Scientist: How does a nanobody cover a surface where greasy side chains sit among charged ones? It has to bury the first kind without stranding the second. Our target is UPF0122 protein EDC37_107132, from Pectinatus.

The target sequence is: MLDNFLRLSMLFDFYGALLTEKQQDCLRMHLYQDLSLSEIASLMNISRQAAYDTLHRCEIILENYEMRLNAVEKNKLFRESLKKILTDVESLRENFQVEKLDNVETKIKKMLNC

The starting nanobody is: QWQLVESGGGLVQAGGSLRLSCTASGFTFSTYIMGWYRQTAGNEREWVALITERGRTYYADSVKGRFTISRDNAKNTVYLQMNSLKPEDTAVYYCTAFKLELGSYGYTGYWGQGTPVTVSS

Predicted structure:
């Protein structure tokens, strides 16, 4: 469970605000500060096992939200679709009306950067 | 201009070993999380292994105990030592570099072109 580091960071981006502040702090230490269980335990003045249990519980809670809400998977599918659209737009720029392509390209790039 | 160049792929018999390399340029290698994904035809990319900027390693269950990821920040290179290879490990292997940023909701990262690995039975 803790072995899927990248998935956990995506789940935290979408659902992290629904966790307690203590849980959010523990996850930020793990994900964004790259701290070990021992380092987290020391900073929080808890045992290494308690730090593990907190992170493990967070993962279960976040996966439960994803099972019900599917926000991470939906975002992945939307971004895949947008990349395909952008590729098509870029290819049409070579052989079609540049003004229309500029308008669509600008909208797509804004959506990808928001 | 950033670049990730994979090497070390090829054909190997089941039970054999390969070592993949990925050399990075155009960004500060030591501050990125480095990783390996793999992809078979018609499927999405599958996470394989990851090494953080501080050197902690993570592995998919399917490769745990057989594969070892490492990095050499002086050479801007990440490695994947693949032992006890199985036909199921046949895929195109992609090197990747990520930074985790709170609120990014996905990706701020780079991908290589891939290196094919074929494991024959």

Colleague: All the structures and binding outcomes we discuss are computed, and none is measured. Numbering runs sequentially along each chain, without an antibody scheme. Each trial is compared with the baseline, the best design so far.

Scientist: What does G106L do in the binder's CDR3 loop?

Colleague: The prediction is about level, so the baseline stays. Gly106 grazes target Met10 and Asp13, while leucine finds no steady partner. Other contacts come and go with no net benefit.

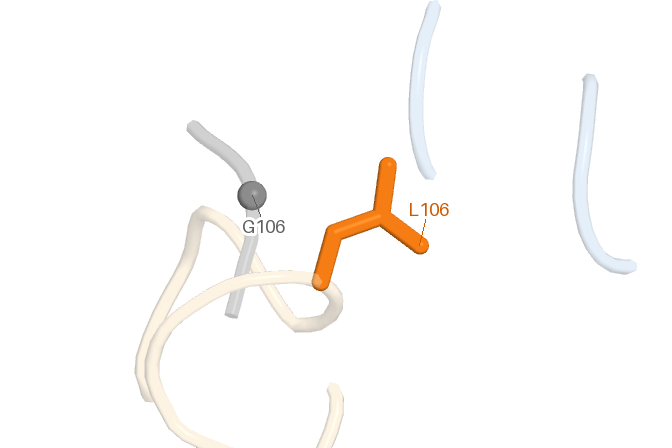
G106L, with the old binder laid onto the new pose and no target residue near enough to draw; close-ups show old side chains gray, new ones orange and target residues blue. Throughout, dashed lines are the polar contacts of just the one model drawn; the text follows the consensus of the predictions, so the two can differ.

Scientist: And Y59F, in CDR2?

Colleague: No real change is predicted. Either ring only brushes target Asp3, so the hydroxyl seems to contribute little.

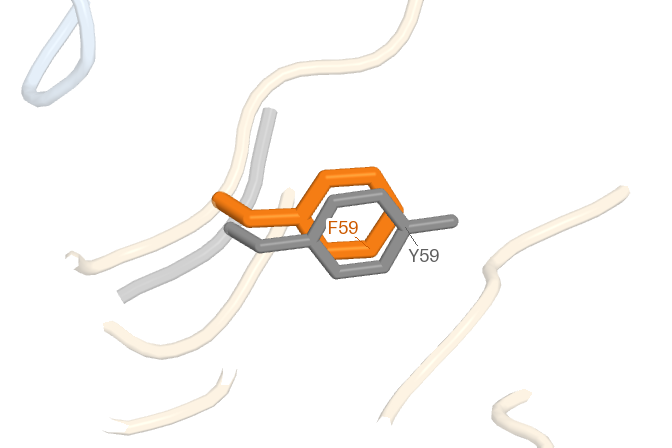
Y59F, with no target residue near enough to draw.

Scientist: What about S104H, in CDR3?

Colleague: That is a predicted loss. Ser104 lightly touches target Asp13, but the histidine variant has no reliable pose, so contacts cannot tell us why.

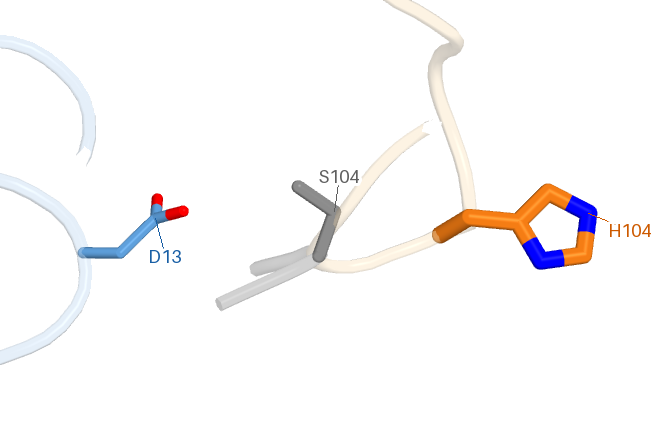
S104H laid onto the earlier design's pose, with target Asp13.

Scientist: How does the CDR3 charge reversal E101R fare?

Colleague: It gives a predicted loss. Glu101 only skims target Asp13 and Tyr32, and the arginine variant cannot be placed with confidence. The cause remains unclear.

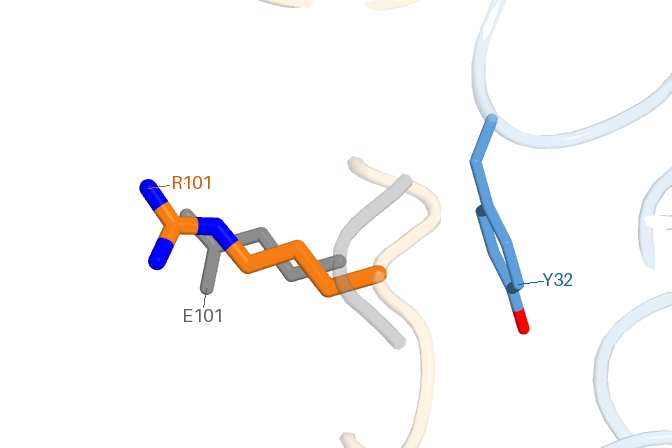
E101R, with target Tyr32.

Scientist: What happens with E53P, in CDR2?

Colleague: A predicted gain makes this the new baseline. Glu53 holds a negative charge near target Asp34, whereas neutral proline just grazes it, so relief of repulsion is a plausible reason. Elsewhere, binder Ser104 gains a backbone hydrogen bond to target Asp13, and binder Arg56 loses one to the backbone of target Asp34.

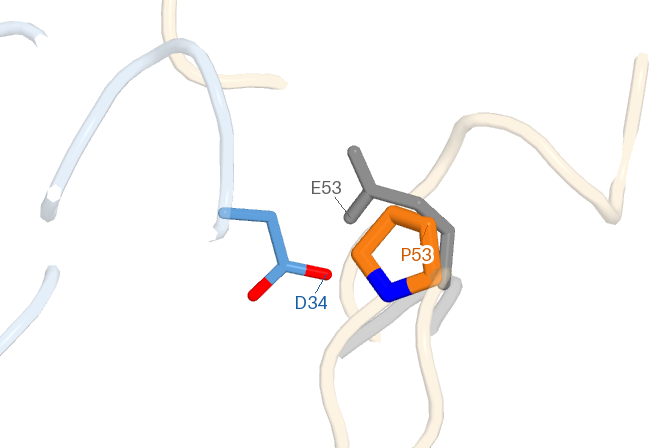
E53P, with target Asp34.

Scientist: And Y107P, in CDR3?

Colleague: It comes out about even, and Tyr107 stays. Tyrosine hydrogen-bonds to target Asn75 and rests against Arg79, while proline lies against target Leu6 and Met10. One set of contacts may compensate for the other.

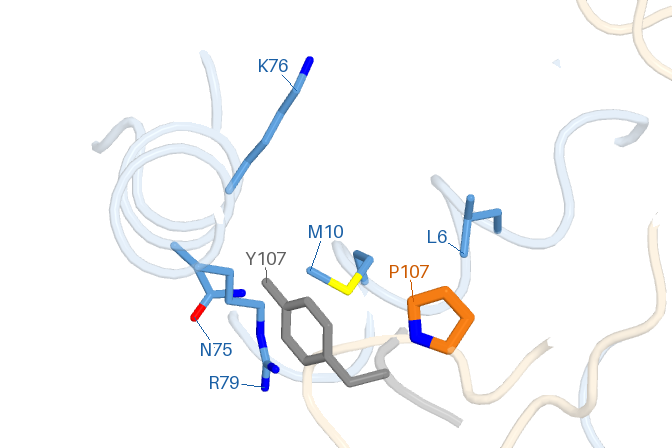
Y107P, with target Leu6, Met10, Asn75, Lys76 and Arg79.

Scientist: What comes of L102E, in the same loop?

Colleague: The swap brings a predicted gain and joins Pro53 in the baseline. Leu102 sits against target Phe12 and Tyr32. Glutamate keeps both contacts and adds packing and a salt bridge with target Arg28. Its methylene groups probably serve the aromatic rings while its charged tip pairs with the arginine.

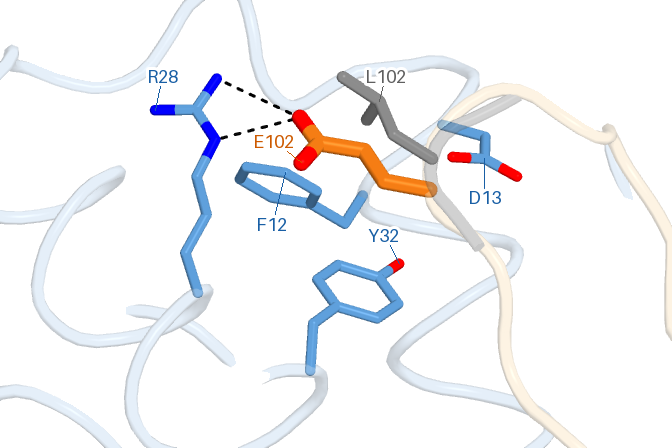
L102E, with target Phe12, Asp13, Arg28 and Tyr32.

Scientist: How about S104R?

Colleague: Predicted binding holds steady, so serine remains. A backbone hydrogen bond to target Arg79 gives way to one with target Asp13, and no salt bridge appears. Since arginine is tolerated, bulk alone seems unlikely to explain the histidine result.

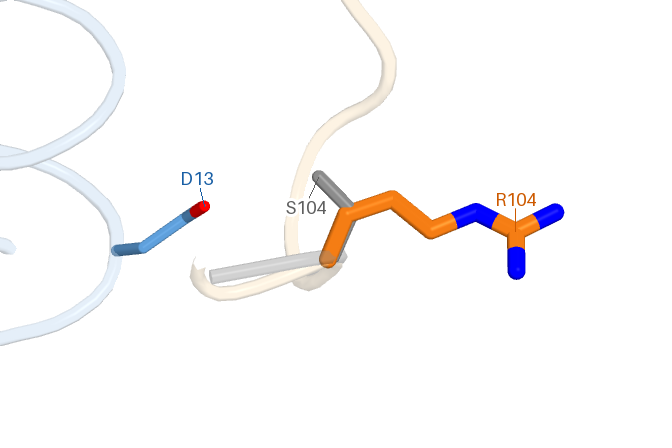
S104R, with target Asp13.

Scientist: What does removing a side chain with E101G do?

Colleague: A loss is predicted, though both residues make only glancing contact with target Asp13 and Tyr32. Among other shifts, binder Leu100 loses target Leu6, and binder Tyr105 loses its hydrogen bond to the backbone of target Asp13. Glycine's flexibility may loosen the loop.

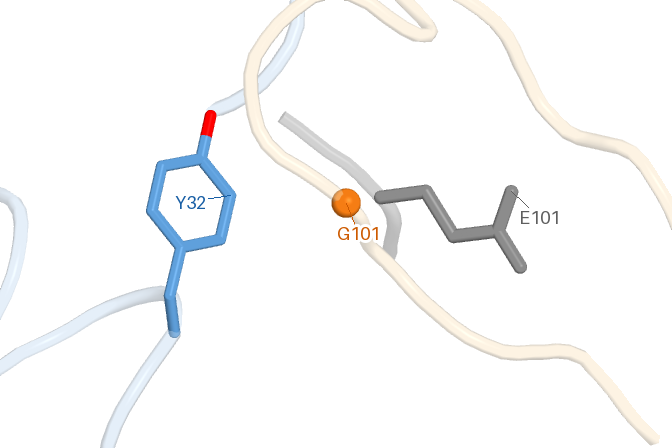
E101G, with target Tyr32.

Scientist: And E101I?

Colleague: Essentially a tie, which leaves Glu101 in place. Isoleucine makes the same faint contacts, so the negative charge appears dispensable, even though glycine and arginine both fare worse.

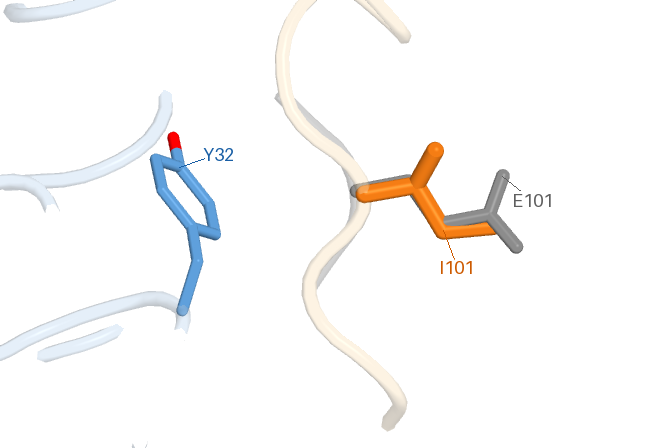
E101I, with target Tyr32.

Scientist: Back in CDR2, what about R56T?

Colleague: The result is a predicted loss. Arg56 lies along target Asp34, Leu35 and Ser36 and forms a salt bridge with that aspartate. Threonine scarcely reaches Asp34, suggesting that length, charge or both matter here.

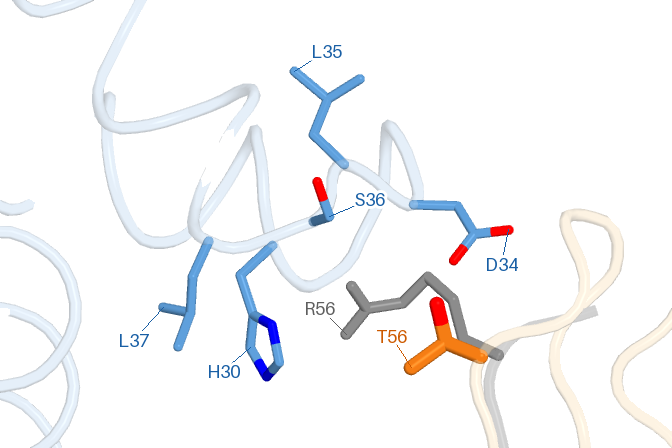
R56T, with target His30, Asp34, Leu35, Ser36 and Leu37.

Scientist: How does L100I fare in CDR3?

Colleague: The prediction hardly moves, and leucine stays. Leu100 contacts target Phe5, Leu6, Ser9 and Tyr32. Isoleucine keeps the last two and picks up target Leu31, so this largely hydrophobic patch seems to accept either shape.

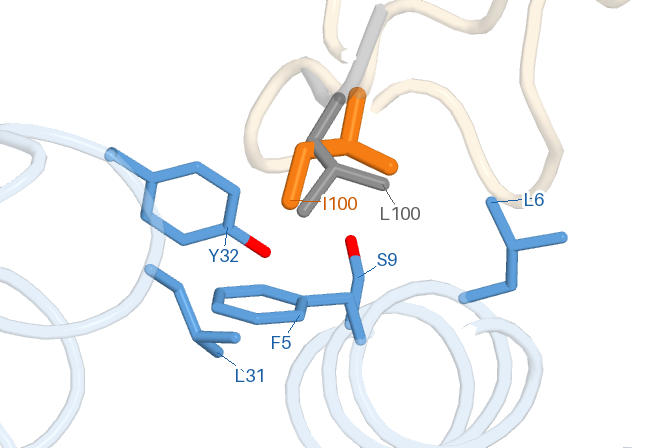
L100I, with target Phe5, Leu6, Ser9, Leu31 and Tyr32.

Scientist: And Y105F, further along the loop?

Colleague: Neither gain nor loss is predicted, so the baseline stands. Phenylalanine retains the packing against target Asp13 and Phe14, and its backbone still bonds to Asp13. Hydrogen bonds to target Arg79 and to the backbone of Asp13 disappear, so the ring probably matters more than the hydroxyl.

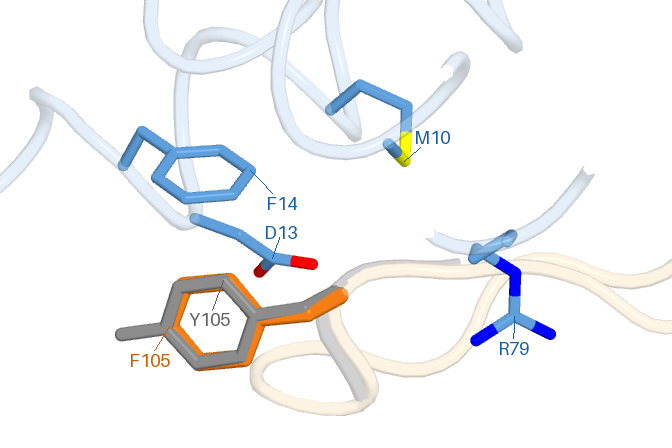
Y105F, with target Met10, Asp13, Phe14 and Arg79.

Scientist: What about F98A, near the start of CDR3?

Colleague: It ranks about the same and is not carried forward. Alanine still meets target Leu6, as Phe98 does. Binder Ile33 picks up target Leu2 while binder Thr52 loses target Phe5. The large ring appears optional.

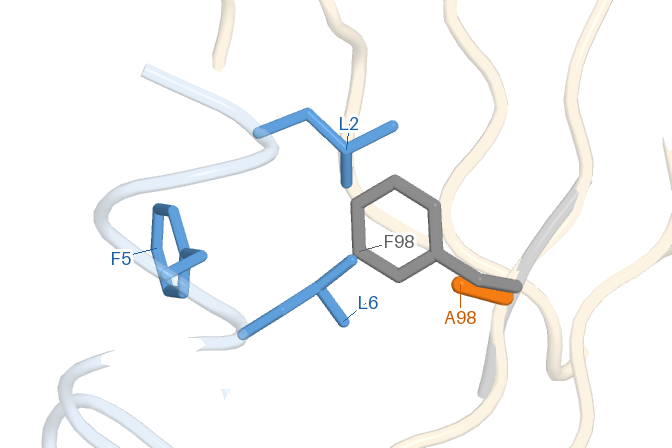
F98A, with target Leu2, Phe5 and Leu6.

Scientist: What does R54D do in CDR2?

Colleague: It causes a large predicted loss. Arg54 packs against target Asp34, shares backbone hydrogen bonds with it and forms a salt bridge with target Glu39. The variant has no trustworthy pose, but an aspartate here would presumably forfeit the bridge and repel both acids.

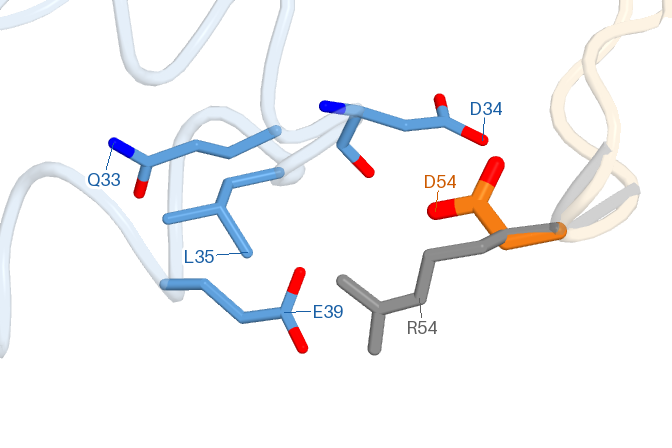
R54D laid onto the earlier design's pose, with target Gln33, Asp34, Leu35 and Glu39.

Scientist: And G109Q, in CDR3?

Colleague: This is a predicted gain, and it enters the baseline. Gly109 has no steady target contact, and glutamine only brushes target Leu6, which explains little. Elsewhere, binder Arg56 gains packing with target Phe5 and a hydrogen bond to target His30, and binder Tyr107 reaches target Met10, while binder Leu100 loses target Ser9. The benefit may be indirect, through how the loops settle.

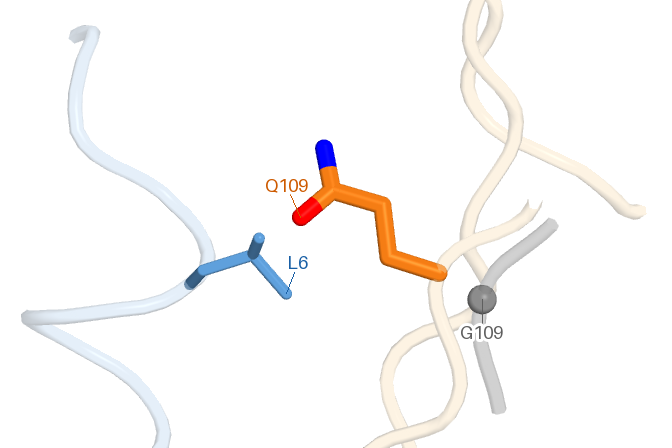
G109Q, with target Leu6.

Scientist: How does Y107V compare?

Colleague: It is predicted to be roughly equal, so tyrosine remains. Tyr107 covers target Leu6 and Met10, while valine keeps only Leu6. Binder Leu100 regains target Ser9, perhaps offsetting the difference.

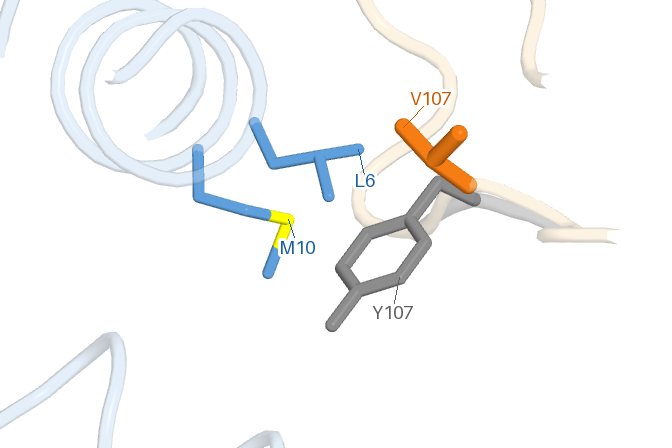
Y107V, with target Leu6 and Met10.

Scientist: Which design is best overall?

Colleague: The one carrying E53P, L102E and G109Q. It shows a large predicted gain over the start, and its interface is modelled with confidence.

Its sequence is: QWQLVESGGGLVQAGGSLRLSCTASGFTFSTYIMGWYRQTAGNEREWVALITPRGRTYYADSVKGRFTISRDNAKNTVYLQMNSLKPEDTAVYYCTAFKLEEGSYGYTQYWGQGTPVTVSS

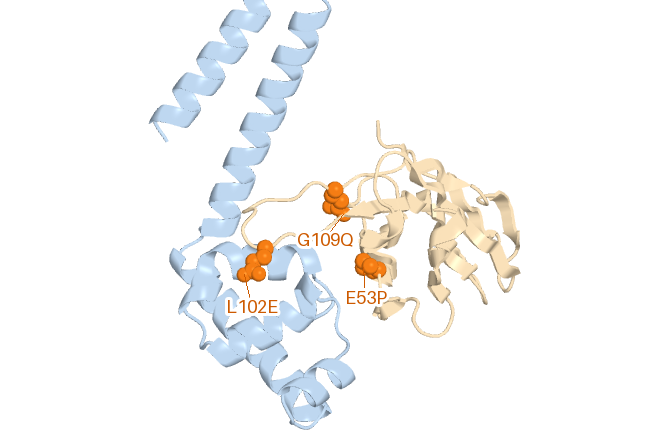
The whole final complex, with the target pale blue, the binder pale orange and the side chains that differ from the start as orange spheres.

Scientist: So what does this target want from a binder?

Colleague: The predictions favor charges matched to their local partners around a hydrophobic center. In CDR2, that means Arg54 and Arg56 facing the acidic patch of target Asp34 and Glu39, with neutral proline at binder position 53. In CDR3, it means Glu102 pairing with target Arg28 while lying against the neighboring rings.

For packing, they favor leucine or isoleucine at binder position 100, against target Leu31 and Tyr32, and either tyrosine or phenylalanine at binder position 105, against target Asp13 and Phe14. The backbone of binder residues 103 to 105 also hydrogen-bonds to that aspartate. Glutamine is preferred to glycine at binder position 109, while positions 98 and 107 tolerate the smaller side chains tried.

On the binder, the predictions argue against acids at 53 or 54, shortening Arg56 to threonine, histidine at 104, and glycine or arginine at 101.